The starting design is a helical minibinder of 93 residues that rests its first two helices against a lipoyl-binding domain-containing protein from Alphaproteobacteria. All structures and binding effects described here are model predictions, not experimental findings.

Target sequence: MSVAPDNVIIGIDATCASVNAYDLVVTDIMVSVGDTVEAEQILMILEYNKVVTEVTAPAPGTVVEILCQLRDEVQVGERLINIRPY

Starting binder sequence: DFVGRVLHAGAKHERRAGEFIRLARAGRATPETRAENIRLNRRFLRIVPFQRDELEAARRAGADPALVELISRTLDEYRRRGEEFARFLARLQ

Structure prediction before any mutation:
């Protein structure tokens, strides 16, 4: 049974421990639209001044949209991936 | 910090859009650079409502009303800049 009804989308936003991380670089994207993912699965890697941040799924679901590309510069709080949870 | 992220977003957009406009006027825009700028401008325009939500949260948390008003006007200007750049990009076809 699906846990998520129609139109429920979970947005996954860029984070970083540094408050001055304005230009986080997308260095790896490990999923594609349509992929199923599990909770805590790593979806994407961001880097700022050699500090690596792993972007993970907060719940299992399906990737419905990826809003950035490799080598994009993103800021903390920017929406990166939308998933539809089960 | 929130104010820093607002100012950074605008400065980055102005730098990138300005550079592309200069290249386009010199006849050096390509379909690839136009497409890249369309994608980047869409991202910029998506950030504006996100930062407006953050501004509202700051207002509710007691931020200085004068600062709230200044940032609100800044975000209105960002929306106008992004929309104008989108029209510029559309006319380059």
């Amino acid at each position: 049974m699906s846990v998520a009804p129609d139109n429920v989308i979970i947005g996954i936003d860029a984070t970083c421990a540094s408050v001055n991380a304005y230009d986080l670089v997308v260095t790896d994207i490990m999923v594609s639209v349509g992929d199923t993912v599990e909770a805590e699965q790593i979806l994407m890697i961001l880097e700022y001044n050699k500090v690596v941040t792993e972007v993970t799924a907060p719940a299992p679901g399906t990737v419905v949209e990826i809003l950035c590309q490799l080598r994009d510069e993103v800021q903390v709080g920017e929406r990166l991936i939308n998933i539809r949870p089960y | 910090d929130f104010v820093g992220r607002v100012l950074h977003a605008g400065a980055k957009h102005e730098r990138r859009a300005g550079e592309f406009i200069r290249l386009a006027r010199a006849g050096r825009a390509t379909p690839e650079t136009r497409a890249e700028n369309i994608r980047l401008n869409r991202r910029f325009l998506r950030i504006v409502p996100f930062q407006r939500d953050e501004l509202e949260a700051a207002r509710r948390a007691g931020a200085d009303p004068a600062l709230v008003e200044l940032i609100s006007r800044t975000l209105d200007e960002y929306r106008r800049r992004g929309e104008e750049f989108a029209r510029f990009l559309a006319r380059l076809q």

On the binder's first helix, Arg5 and His8 lie against the target's Tyr22, while Lys12 and Arg16 pair with the target's Asp23 and Glu73. On the second, Arg39 and Arg43 reach the target's acidic Asp72 and Glu78. Further along, binder residues Arg46, Ile47, Phe50 and Gln51 meet target loops at Leu67, Glu78, Gly77 and Gln75, respectively. This design is the initial baseline, and each step is compared with the best design so far.

The first step is R43T, and the variant shows far poorer predicted binding. Arg43 forms a salt bridge with the target's Glu78 and a hydrogen bond to the strand backbone at Glu73. With threonine, no reliable binding pose emerges, probably because a short, neutral side chain cannot reach both partners.

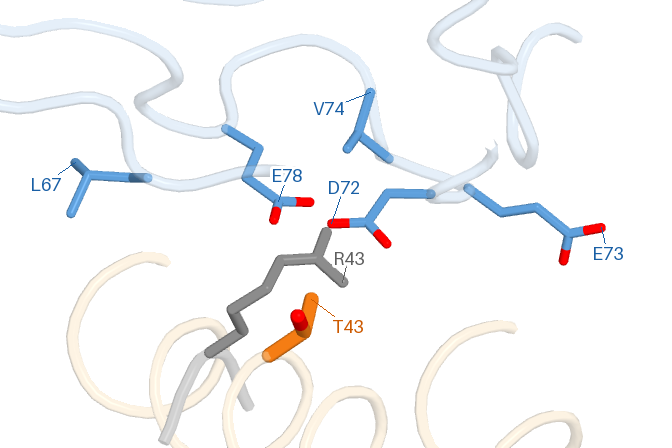
R43T, with the old side chain gray, the new one orange and target residues, including Glu73 and Glu78, blue. In every panel, a dashed line is a polar contact in that particular model; the description keeps to bonds found in a majority of the models.

With R43D, the binder is expected to bind the target much less avidly. It has no dependable placement on the target. Aspartate removes the same arginine contacts and would bring negative charge to an already acidic patch. Arg43 stays.

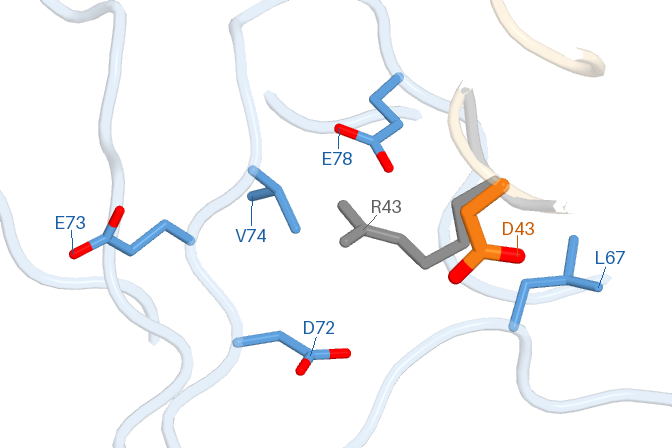
R43D laid onto the baseline pose, near target Asp72, Glu73 and Glu78.

The I47L variant is predicted to bind more avidly than the baseline. Ile47, on the second helix, leans on the target's Glu78, whereas leucine reaches both Glu78 and Gln75. Branching one carbon further out may help it cover these side chains. Elsewhere, binder Lys12 settles against target Asp23, while the binder's Arg16 salt bridge and Gln51 hydrogen bond drop out. Leu47 joins the baseline.

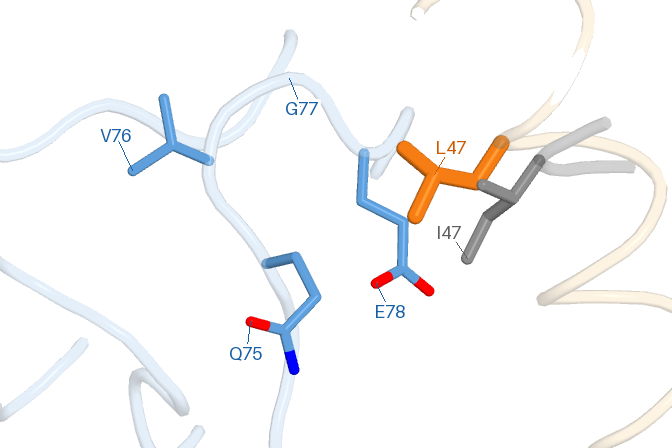
I47L beside target Gln75 and Glu78.

Introduced into the baseline, R39H produces a predicted loss in binding. Arg39 lies against the target's Gln69 and forms a salt bridge with Asp72. Histidine touches both, plus Cys68, but offers Asp72 only a hydrogen bond. Although the Arg16 and Gln51 contacts return, the result suggests that a full positive charge suits this site better than a mostly neutral ring. Arg39 is retained.

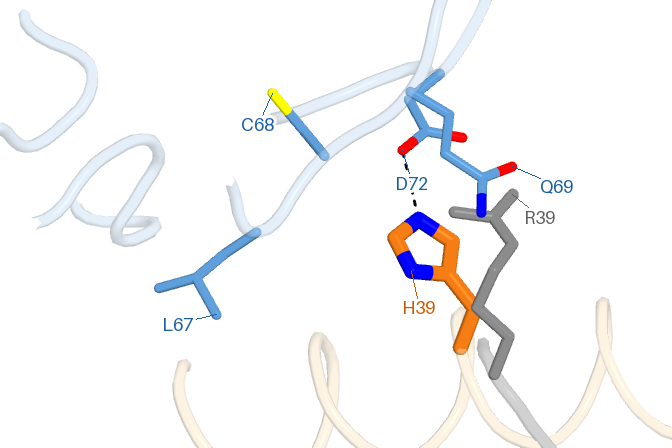
R39H beside target Cys68, Gln69 and Asp72.

The variant combining R43V and F50L shows much weaker modelled binding. In the current baseline, Arg43 bridges both target Asp72 and Glu78, and Phe50 covers target Gly77. The variant finds no convincing pose. Losing the arginine is the likelier cause, given the earlier substitutions there, but leucine's share cannot be separated.

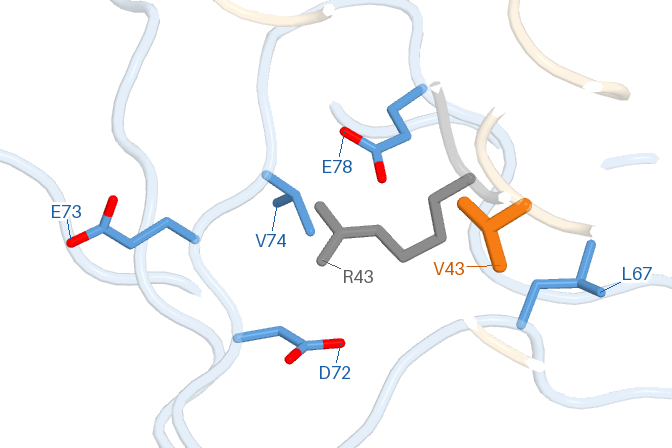
R43V near target Asp72, Glu73 and Glu78.

With F50T, the binder is expected to bind more avidly. The phenylalanine ring rests on the target's Gly77, which threonine only grazes, and binder Lys12 loses its packing against target Asp23. These contacts do not explain the gain, though the ring is evidently dispensable. Thr50 is carried forward.

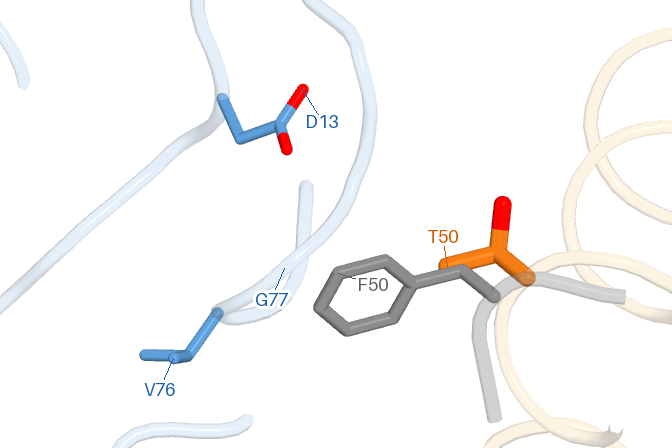
F50T near target Val76 and Gly77.

The variant with R43Y and Q51K is predicted to bind far less avidly than the baseline. It gives up Arg43's network and Gln51's hydrogen bond to target Gln75, and cannot be placed with confidence. Tyrosine is large but uncharged, so bulk may be no replacement for arginine, although Lys51 could also contribute.

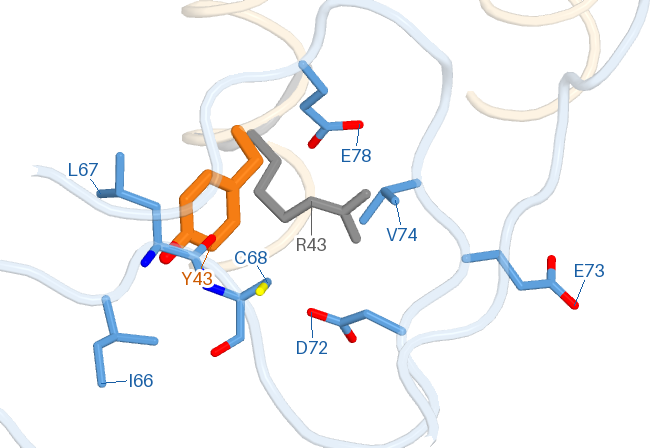
R43Y laid onto the baseline pose, near target Asp72, Glu73 and Glu78.

On the first helix, R5I produces essentially no net change in predicted binding. Arg5 lies across the target's Tyr22, Gln75 and Val76, with hydrogen bonds involving the backbone at the latter two. Isoleucine keeps only the packing on Tyr22 and Gln75, which suggests that nonpolar contact can make up for those bonds. The baseline is unchanged.

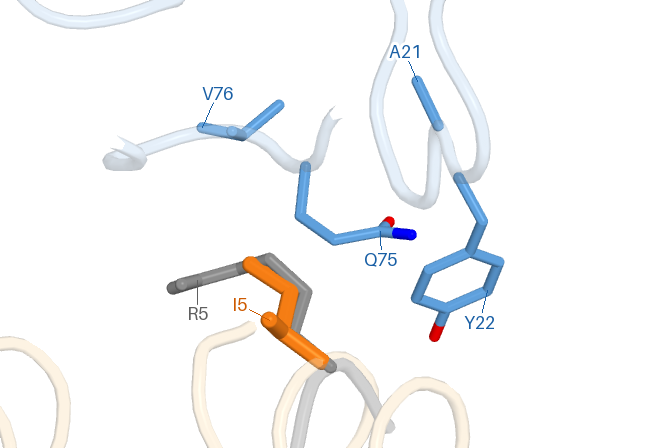
R5I beside target Tyr22, Gln75 and Val76.

The variant pairing R5I with A58L shows better predicted binding. Ile5 again gives up arginine's hydrogen bonds, this time settling on target Tyr22 and Val76, and binder Lys12 regains its packing on target Asp23. Position 58, on the second helix, has no lasting target contact as either residue. Since R5I alone is neutral, Leu58 appears to help indirectly, perhaps by steadying the helices. Both substitutions enter the baseline.

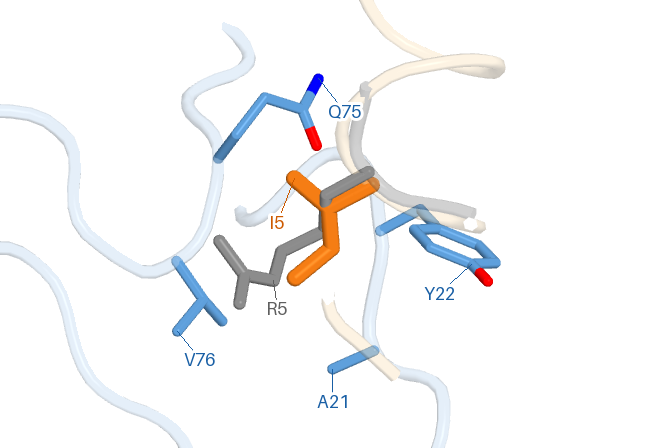
R5I, from the pair with A58L, beside target Tyr22 and Val76.

With D1N and I5E, the binder is expected to bind much less avidly. At the binder's tip, Asp1 brushes target Asn20, and asparagine brushes Tyr22 as well. Glu5 keeps isoleucine's partners, Tyr22 and Val76, but sets a carboxylate against these largely nonpolar side chains. That is a plausible cost, though neither substitution is tested alone, and both are dropped.

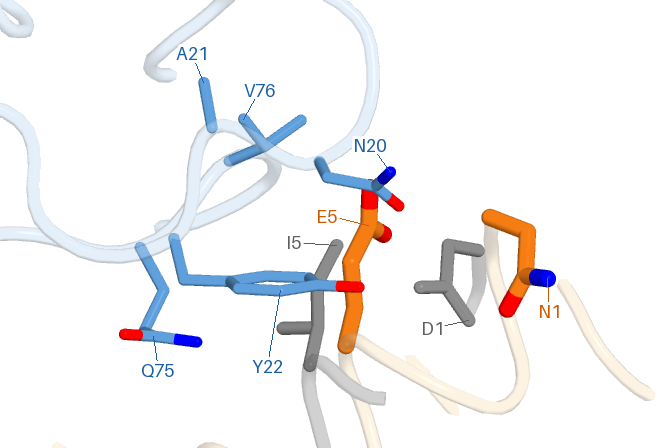
I5E and D1N near target Asn20, Tyr22 and Val76.

The E54T variant is predicted to bind about as well as the baseline. Neither glutamate nor threonine at this second-helix position stays in contact with the target, which fits the neutral result. Glu54 remains.

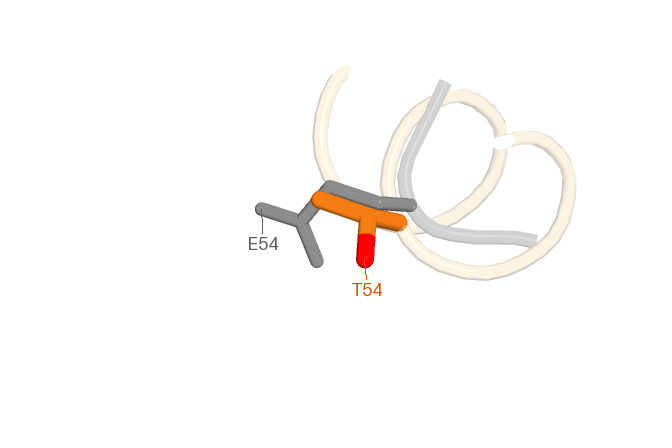
E54T, with no target residue close enough to be drawn.

Introduced together, A35T, P49A and R81S produce a predicted gain in binding. The first two sit on the second helix and the other on the third, and none holds a target contact before or after. The only interface change is that binder Lys12 no longer packs against target Asp23. Replacing a proline may regularize the helix, but no single substitution can be credited. All three are kept.

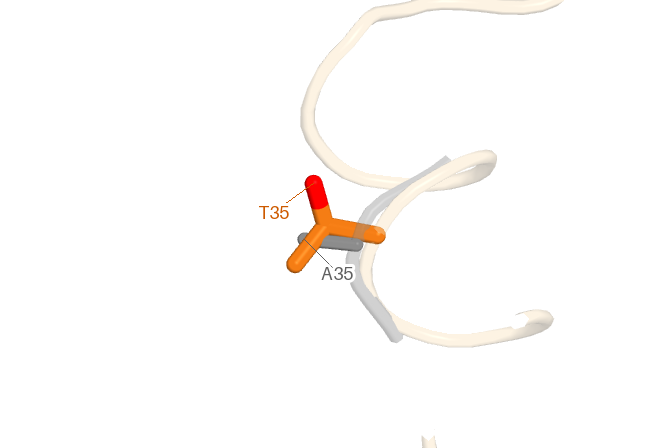
A35T, with no target residue within drawing range.

The variant carrying I5R, T35A and R52E shows far poorer computed binding. Arg5 recovers its hydrogen bonds at target Gln75 and Val76, and binder Gln51 bonds to Gln75, while binder His8 loses its packing on target Asp23. Positions 35 and 52 remain out of contact. Arginine and isoleucine were about equivalent earlier, so the cause may lie in these other positions or in the combination. The baseline stands.

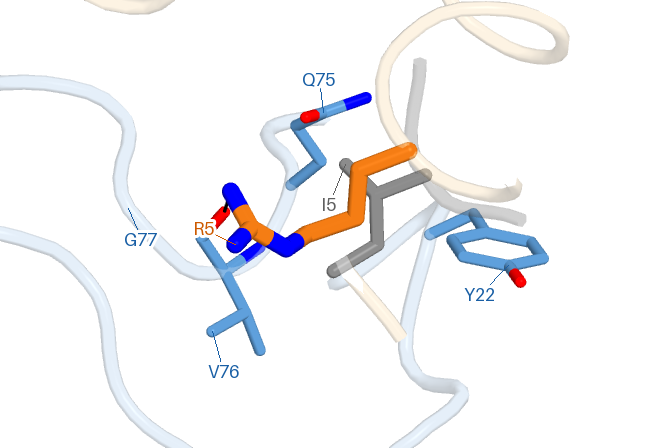
I5R beside target Tyr22, Gln75 and Val76.

With I5E, R39K and R43L, the binder is predicted to bind much less avidly. No credible pose remains. Lysine preserves the charge facing target Asp72, but leucine cannot make Arg43's salt bridges, and glutamate replaces a nonpolar contact with target Tyr22 and Val76. The combination says little about Lys39 itself.

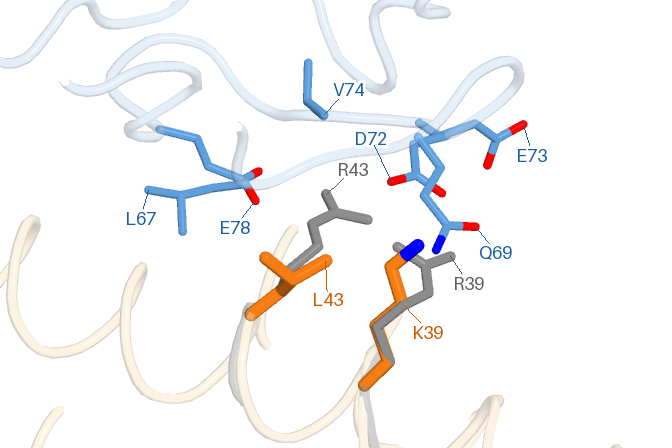
R43L and R39K laid onto the baseline pose, near target Gln69, Asp72 and Glu78.

The R46H variant is expected to bind far less avidly than the baseline. Arg46 packs against the target's Leu67, whereas histidine contacts the target's Arg79 instead. A new backbone hydrogen bond between binder Asp1 and target Val19 does not compensate. Arginine's long side chain seems useful for covering the leucine, even without a salt bridge, and it stays.

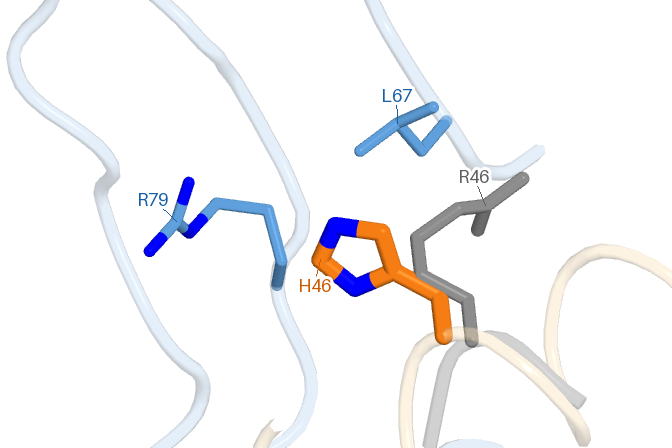
R46H near target Leu67 and Arg79.

Introduced into the baseline, I5V and H8V produce a large predicted loss in binding. Val5 keeps target Tyr22 but trades Val76 for Gln75. Val8 also keeps Tyr22, but loses histidine's packing and hydrogen bond with target Asp23. The missing polar contact is a reasonable suspect, since valine's side chain cannot hydrogen bond, though the smaller residue at position 5 may also matter.

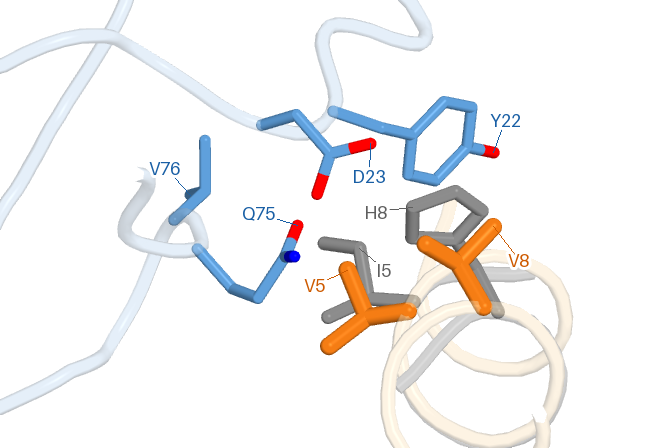
I5V and H8V near target Tyr22, Asp23 and Val76.

The variant with K12Q, R39E and L47G shows much poorer predicted binding. Its pose is uncertain. Glutamine removes Lys12's salt bridges to target Asp23 and Glu73, glutamate reverses the charge facing target Asp72, and glycine removes the side chain covering target Gln75 and Glu78. Any of these could contribute, and none is kept.

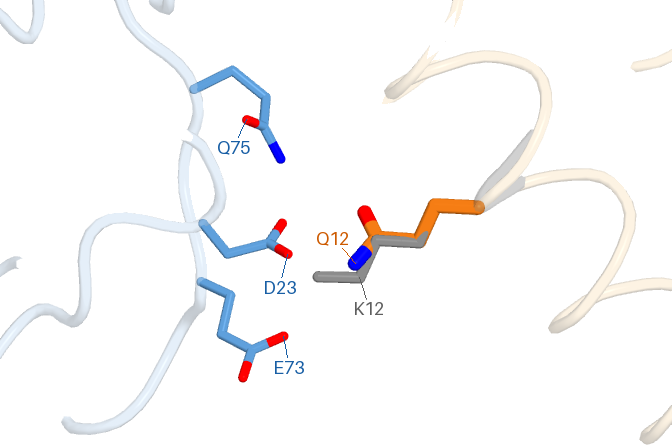
K12Q laid onto the baseline pose, near target Asp23 and Glu73.

With R43G, the binder is expected to bind far less avidly. Without a side chain, position 43 can neither bridge target Asp72 and Glu78 nor reach the Glu73 backbone, and no trustworthy pose is found. Glycine may also loosen the helix.

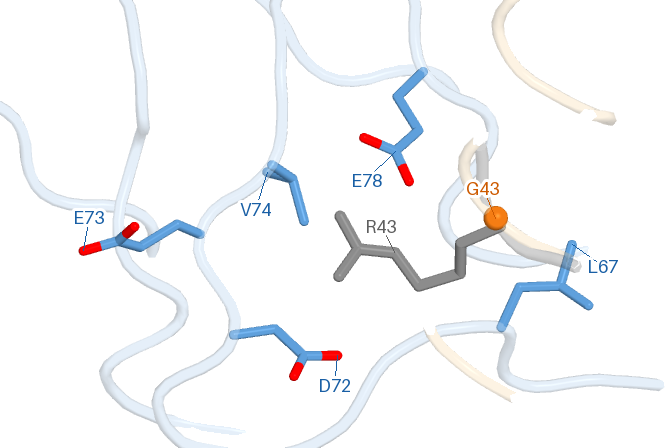
R43G laid onto the baseline pose, near target Asp72, Glu73 and Glu78.

The best design overall carries R5I, A35T, I47L, P49A, F50T, A58L and R81S. It has a confidently modelled interface and is predicted to bind far better than the starting design.

Final binder sequence: DFVGIVLHAGAKHERRAGEFIRLARAGRATPETRTENIRLNRRFLRLVATQRDELEALRRAGADPALVELISRTLDEYRRSGEEFARFLARLQ

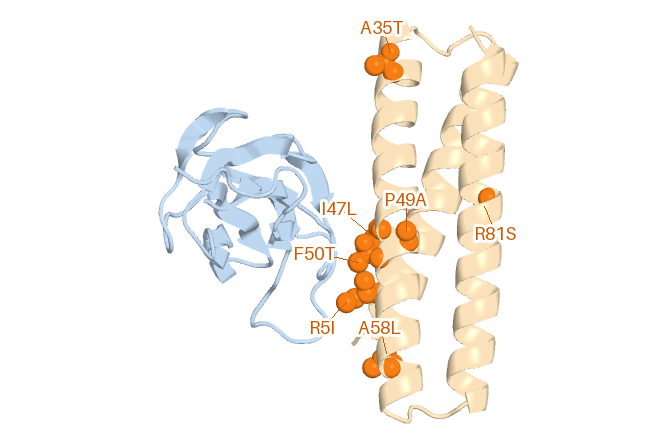
The whole final complex, with the target pale blue, the binder pale orange and side chains that differ from the start as orange spheres.

Against this target, the predictions favor long, positively charged side chains facing the acidic surface. Binder Arg43 has the strongest support: it engages target Asp72, Glu78 and the Glu73 backbone, and every variant lacking it loses a dependable pose. Arg39 is preferred over histidine opposite Asp72, and Lys12 pairs with Asp23 and Glu73, although its role is never isolated.

Around these charges, the predictions favor binder Arg46 over target Leu67, Leu47 against Gln75 and Glu78, and isoleucine or, in the earlier baseline, arginine at position 5 against Tyr22 and Val76. His8 offers both packing on Tyr22 and a hydrogen bond to Asp23. A small threonine is preferred over phenylalanine near Gly77, and positions away from the interface also appear to matter. The changes to avoid are replacing Arg43, putting histidine at 39 or 46 and, on the weaker evidence of combined substitutions, placing acids at 5 or 39 or removing the contacts of His8, Lys12 and Leu47.